The starting design is a 64-residue minibinder that lays its hydrophobic first helix against a largely helical face of its target, an HTH tetR-type domain-containing protein from Mycobacteriaceae. Every structure and outcome described here is computed, and none is measured.

Target sequence: MPNDDWLVGGDRRRAAADRIYDAATDLIAHEGINQLDIDRLATLVHCSRATVYRYVGGKNDIRNVVVKRAAARIADSVRSAVENLSGRERVVAAIILSVQRIRADPLGQLMISSIHGGTQEVAWLADSPLLAGVASDLTGLAGGDPHAARWVVRVVLSLMYWPAESEDVERLMVEKFVAPVFAE

Starting binder sequence: NSFLILFLIFFFSELLKISLKDADEFVEFLVKNYGKDFANNIDLSDDKAIYELYKKFKKDKAKQ

This is the structural model for those sequences.
């Protein structure tokens, strides 16, 4: 029988739920969002199915939390880094940190591997009004040339699809060859 | 949450077995019809509700 001694106390209860969510994140990242299985998850964290259901719910409940947690991790990291920046410095930071934080997140890596599904899929994302809106918000480019945010989206997708040799090279490329076209 | 929008495009593409183009258009439909905050309020555990919203999107798209 799985060992349930990690179910004691309020802080340990929250920590136990977090361990279940972390295991679910890794399972989805390695095998896909449809591969979440309560029995597999219970085995990975060494508890019963009943314990998983009691603390975090069913498969779809877990998926909801895991997706929202991933989005929040990335958003909190990038926004706090750029919110006090402006001009070219903010543009550089928004581009580079978005790429870096998406790569660092297990579910961000799943998104990157989905982009490798074909050139038509990349083309549609490059022209997404939703992604242009995200880029405009993070870079502070709202109210300017409407194509500026679209260009930023294409730069981000290019770096995700075709990483440079290192993050230092990517920063140099953005600082030298992308940022100068934007206002200081 | 701007990154939640990004994850929803990929999530719906995988959940509904549709292209990223169709998922992007579906999310645009949801923003248009339920507001910018729809992402914070959507319950991703309720597959039935998501499929019903997708059916509404498909009917709306077919009228164009």
């Amino acid at each position: 029988m799985p060992n349930d001694d990690w179910l004691v106390g309020g802080d340990r209860r929250r920590a136990a739920a977090d361990r279940i969510y972390d295991a679910a994140t890794d399972l989805i990242a390695h095998e896909g969002i449809n591969q979440l299985d309560i029995d597999r998850l219970a085995t990975l964290v060494h508890c019963s199915r009943a314990t998983v259901y009691r603390y975090v719910g069913g498969k779809n409940d877990i998926r909801n939390v895991v997706v929202k947690r991933a989005a929040a991790r990335i958003a909190d990291s990038v926004r706090s880094a750029v919110e006090n920046l402006s001009g070219r410095e903010r543009v550089v930071a928004a581009i580079i940190l978005s790429v870096q934080r998406i790569r660092a997140d297990p579910l961000g890596q799943l998104m990157i591997s989905s982009i490798h599904g074909g050139t038509q899929e990349v083309a549609w994302l490059a022209d997404s009004p939703l992604l242009a809106g995200v880029a405009s918000d993070l870079t502070g480019l709202a109210g300017g040339d409407p194509h500026a945010a679209r260009w930023v989206v294409r730069v981000v997708l290019s770096l995700m699809y075709w990483p440079a040799e290192s993050e230092d090279v990517e920063r140099l490329m953005v600082e030298k060859f992308v940022a100068p076209v934007f206002a200081e | 949450n701007s990154f939640l929008i990004l994850f929803l495009i990929f999530f719906f593409s995988e959940l509904l077995k549709i292209s990223l183009k169709d998922a992007d258009e579906f999310v645009e439909f949801l923003v248009k019809n339920y507001g910018k905050d729809f992402a914070n309020n959507i319950d991703l555990s309720d597959d039935k509700a998501i499929y019903e919203l997708y059916k509404k999107f498909k009917k709306d798209k077919a009228k164009q």

In the binder's first helix, F3 sits among target I74, V78, I102 and L138, while F7 and F10 share target M111. The second helix runs past target E121, W124 and L130. Farther along, a binder loop makes backbone hydrogen bonds with target N64 and K68, and binder D47 pairs with target R63. Each round alters the parent sequence, meaning the best design so far.

The first round combines E14Q and E28Q. In the first helix, E14 hydrogen-bonds to target N34; in the second, E28 rests on target P129 and L130. It seems that the pair is strongly favorable to predicted binding, and both substitutions enter the parent sequence. Q14 packs on target I33 and has a backbone hydrogen bond with N34, while Q28 keeps the same neighbors. Neutral amides may suit these partly nonpolar surroundings better than carboxylates do, though neither substitution can be credited alone.

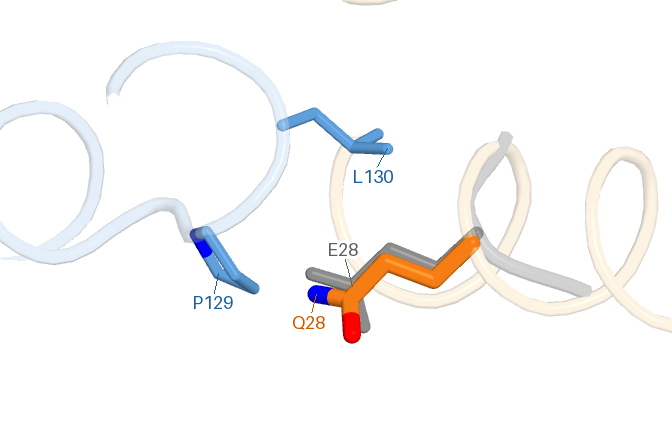
E28Q beside target P129 and L130, with the old side chain gray, the new one orange and target residues blue. Throughout, dashed lines are the polar contacts of just the one model drawn; a bond that most other predictions lack is treated as absent in the text.

Next come N1K, I5E and L15Q. N1 touches target A71, I5 lies on target L130, and L15 only grazes target N34 and R63. These substitutions severely compromise predicted affinity and are dropped. No reliable pose emerges, so any explanation is tentative, but trading a hydrophobic partner of L130 for a charged one is a plausible cost.

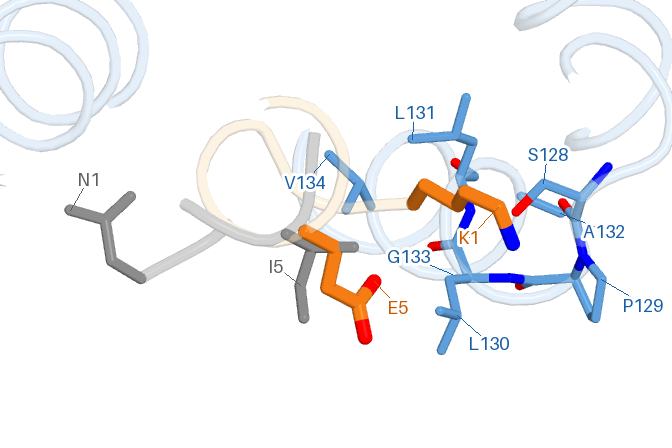
N1K and I5E overlaid on the parent's pose, near target L130, L131 and V134.

I5M and K21L alter the binder's contacts with target L130 and W124, respectively. The computed binding verdict is much worsened, and the parent stays. The variant cannot be placed with confidence. Both new side chains are nonpolar, which suggests that hydrophobicity alone is not enough at these sites.

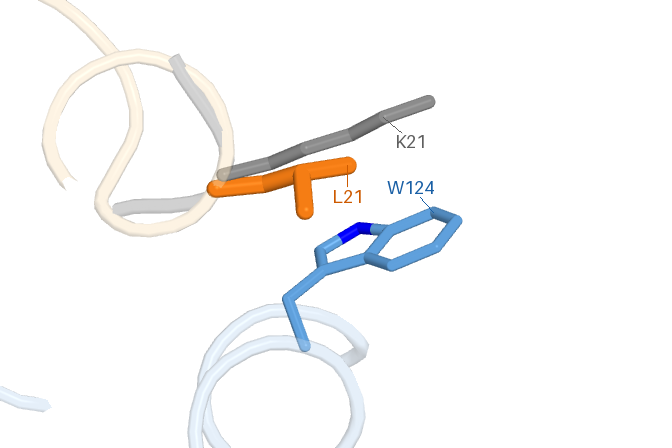
K21L overlaid on the parent's pose, beside target W124.

The following round pairs F10L with L44A. F10 packs against target L110, M111 and S114, and the loop residue L44 covers target N64, V67 and K68. The predicted result for binding is a large loss relative to the parent, which is retained. There is no dependable pose, but shrinking both side chains probably leaves separate parts of the interface underfilled.

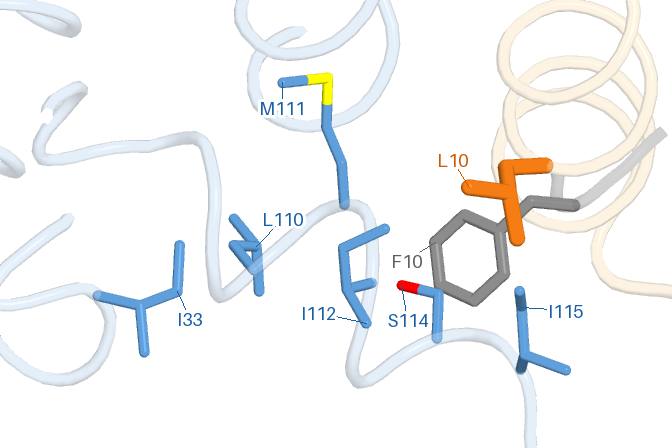
F10L among target L110, M111, S114 and I115.

F10W, L20I and K21R follow. F10 again starts from target L110, M111 and S114, while in the second helix L20 meets target I115 and E121, and K21 meets target W124. The modelled reading is a large gain in affinity, and all three join the parent sequence. W10 additionally reaches target I33 and I115 and hydrogen-bonds to S114. I20 extends its packing to target W124 and L125, and R21 remains on W124. Tryptophan offers a broad ring and an NH donor, a likely match for a nonpolar patch containing a serine, although the gain belongs to the trio.

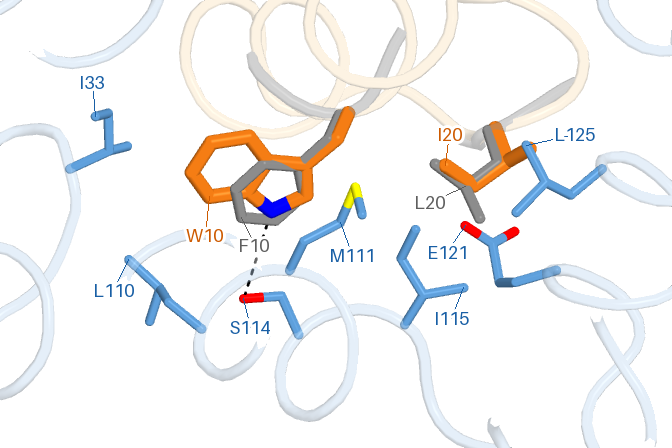
F10W and L20I with target I33, M111, S114, I115, E121 and L125.

The next substitutions are L6M, W10V and D24H. L6 packs on target M111, L125 and L131, W10 spans the patch around target S114, and D24 hydrogen-bonds to target S128. Placed in the parent, they appear highly unfavorable to predicted binding and are discarded. No trustworthy pose is found. Valine can supply neither the reach nor the side-chain hydrogen bond of tryptophan, and the other changes may add to the cost.

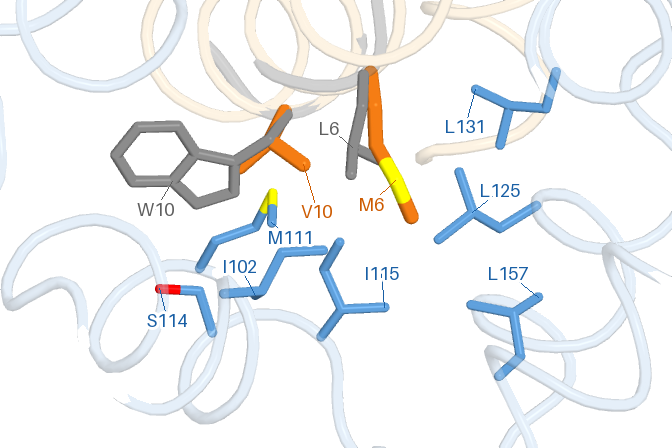
W10V and L6M overlaid on the parent's pose, near target M111, S114, L125 and L131.

S19P, I20E and N41Y are tried together. S19, in the loop before the second helix, touches target W124; I20 contacts target I115, E121, W124 and L125; N41 scarcely reaches target K68. The combination sharply reduces expected affinity, leaving the parent unchanged. The pose is uncertain, but a glutamate at position 20 would probably face both hydrophobic side chains and the like charge of target E121.

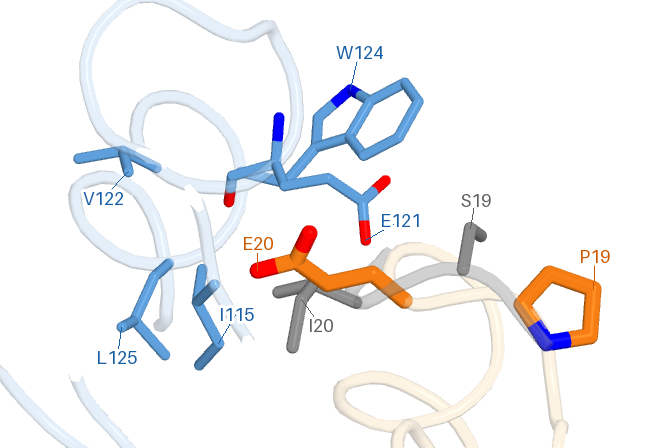
I20E and S19P overlaid on the parent's pose, near target I115, E121, W124 and L125.

Another round brings S2Y, F3S and S19Y. S2 makes only glancing contact, F3 nests among target I74, A75, V78, S98, I102 and L138, and S19 borders target W124. Predicted binding is greatly worsened, and the variant is set aside. It has no well-defined pose. Removing the F3 ring from its hydrophobic pocket is the likeliest cause, though the two tyrosines could also interfere.

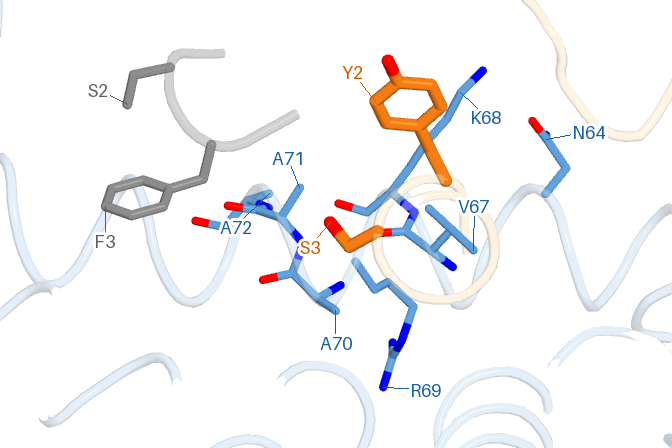
F3S and S2Y overlaid on the parent's pose, near target V67, K68, A71 and A72.

N1W, W10A and I20L change the terminal contact with target A71, the ring beside target S114, and the side chain against target L125. Computed binding falls far below that of the parent, which stands. No convincing pose results. Since leucine already served at position 20 in earlier parents, suspicion falls more on the space left by alanine, or on the bulky new terminus.

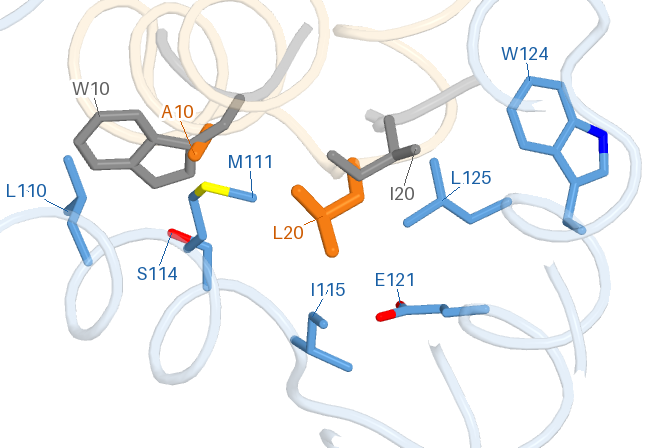
W10A and I20L with target M111, S114, I115, W124 and L125.

In F7Y with I20V, the original F7 lies on target A70, A71, I74, L107 and M111, and I20 on the patch around target W124. The prediction is probably no real difference in affinity, so the parent is kept. V20 preserves the contacts of isoleucine. Y7 retains target I74 and L107, gives up the others, and gains packing on V67 and hydrogen bonds to D105 and the G108 backbone. Meanwhile binder W10 loses its bond to target S114. The gains and losses may simply cancel.

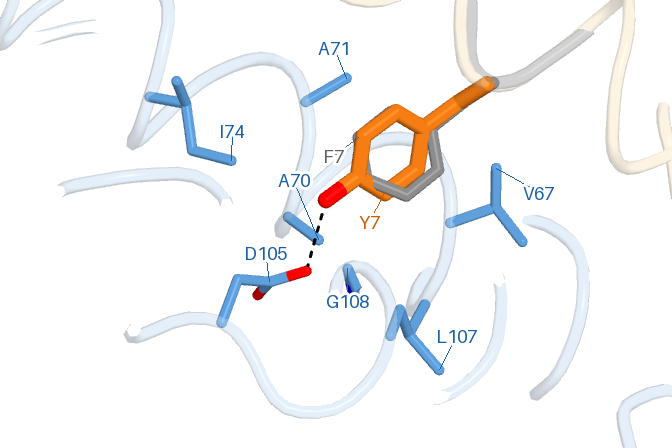
F7Y among target V67, I74, D105, L107 and G108.

I5M returns, now with L15R. I5 rests on target L130, and L15 lies at the fringe near target N34 and R63. The pair seems very unfavorable to predicted binding and is not adopted. No secure pose is obtained. Methionine at position 5 has now accompanied a large loss in both its appearances, hinting at a preference for isoleucine's branched shape, although arginine near target R63 could also be repelled.

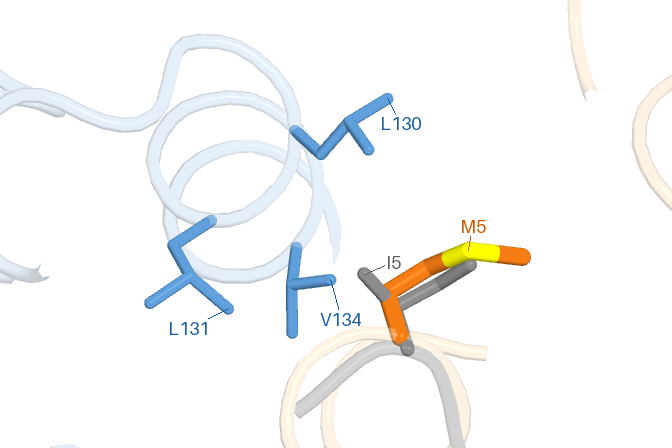
I5M overlaid on the parent's pose, beside target L130, L131 and V134.

I5T, I9V and Q28F all concern one stretch of the target: I5 packs on its L130, I9 on its L131, and Q28 on its P129 and L130. Together they cut modelled affinity heavily, and the parent remains. The pose is unresolved. Smaller side chains at positions 5 and 9 plausibly cover the target's leucines less well.

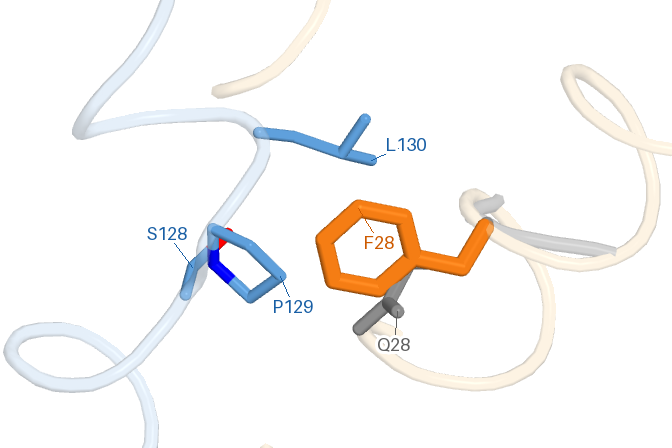
Q28F overlaid on the parent's pose, near target S128, P129 and L130.

F7L and F11H replace the ring reaching target I74, L107 and M111 and the ring lying on target I33 and R63. The verdict on predicted binding is much worsened, and neither is carried forward. L7 touches only target A70 and A71. H11 hydrogen-bonds to target R63 but leaves I33, and the binder's W10 no longer bonds to target S114. The added polar contact apparently cannot repay so much lost packing.

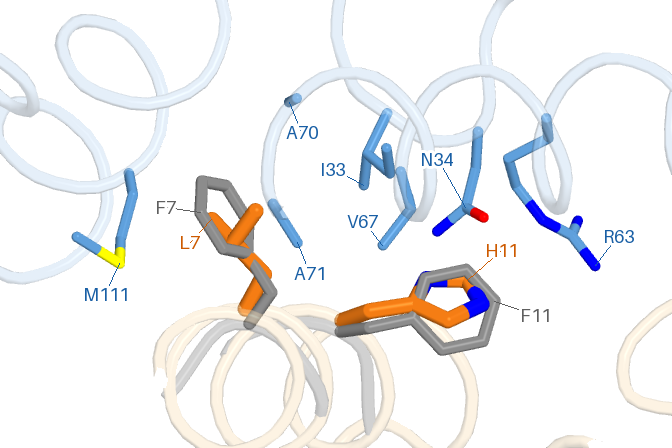
F7L and F11H with target I33, R63, A70, A71 and M111.

F11E and Q14I alter neighbors that both pack on target I33, with F11 also against target R63. The computed result is a large loss of binding relative to the parent, which is preserved. E11 forms a salt bridge with R63 but abandons I33, while I14 stays on it. The bond from binder W10 to target S114 again disappears. As with histidine, a polar partner for R63 seems a poor exchange for the phenyl ring, though Q14I may contribute.

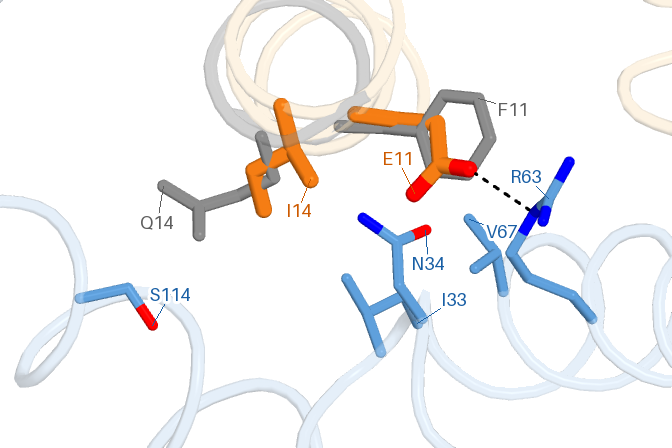
F11E and Q14I near target I33, N34 and R63.

F3W and I5L revisit the pocket around target I74 and I102 and the contact with target L130. The predicted reading is a plain loss in affinity, and the parent holds. W3 stays in the pocket, gaining target V134 but losing A75 and V78, while L5 only brushes L130. Binder S19 and I20 also lose touch with target W124. Shape, more than sheer bulk, appears to matter here.

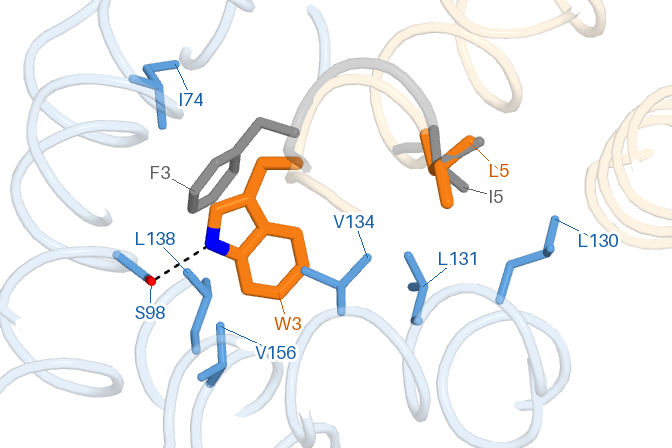
F3W and I5L with target I74, S98, L130, V134 and L138.

S19G, I20E and R21M replace binder residues that all touch target W124, with I20 also meeting target I115, E121 and L125. They appear strongly unfavorable to expected binding and are left behind. No credible pose is produced. Glutamate at position 20 is again suspect, and glycine may loosen the preceding loop.

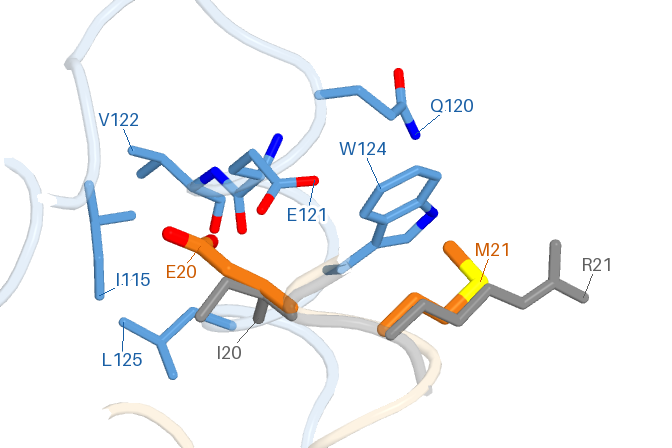
I20E and R21M overlaid on the parent's pose, near target I115, E121, W124 and L125.

I9L and D47S change the residue packed on target L131 and the one salt-bridged to target R63. The substitutions compromise predicted affinity and are not kept. L9 merely skims target L125 and S128, and S47 finds no stable partner. The binder shifts, and its F3 loses target I74, A75 and V78. The lost contacts may have helped hold the first helix in register.

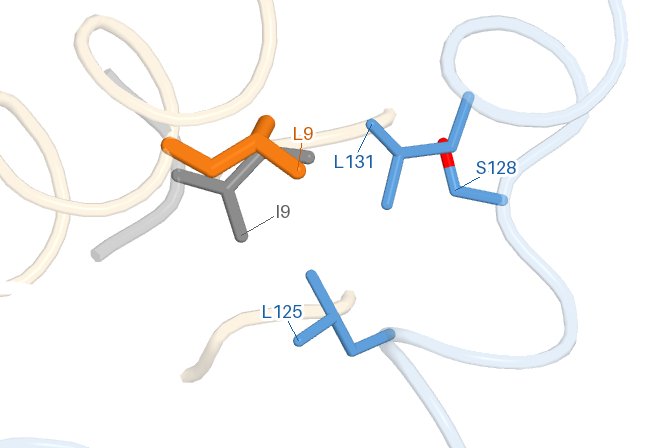
I9L beside target L125, S128 and L131.

The best design overall carries E14Q, E28Q, F10W, L20I and K21R. It is predicted to bind far better than the starting design, with a confidently modelled interface.

Final binder sequence: NSFLILFLIWFFSQLLKISIRDADEFVQFLVKNYGKDFANNIDLSDDKAIYELYKKFKKDKAKQ

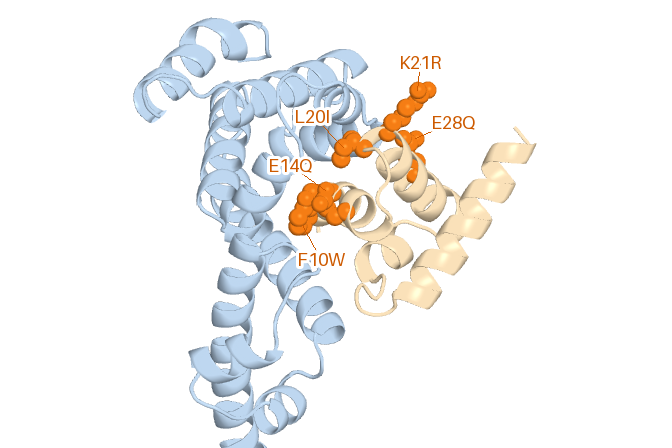
The final complex, with the target pale blue, the binder pale orange and the side chains that differ from the start as orange spheres.

For this target, the predictions favor a row of aromatic side chains on the binder's first helix: phenylalanine at 3 in the pocket around target I102, phenylalanine or tyrosine at 7, tryptophan at 10 beside target S114, and phenylalanine at 11 across target I33 and R63. They favor isoleucines at 5 and 9 against target L130 and L131, and a branched aliphatic residue at 20 near target W124 and L125. Around this core, they support neutral glutamines at 14 and 28, arginine at 21, and keeping L44 and the D47 salt bridge to target R63.

The changes they disfavor are shrinking the aromatic residues, placing acids at 5, 11 or 20, and trading broad packing for an isolated polar contact. Because every round changes several positions at once, these preferences are better supported as a pattern than as rules for any single residue.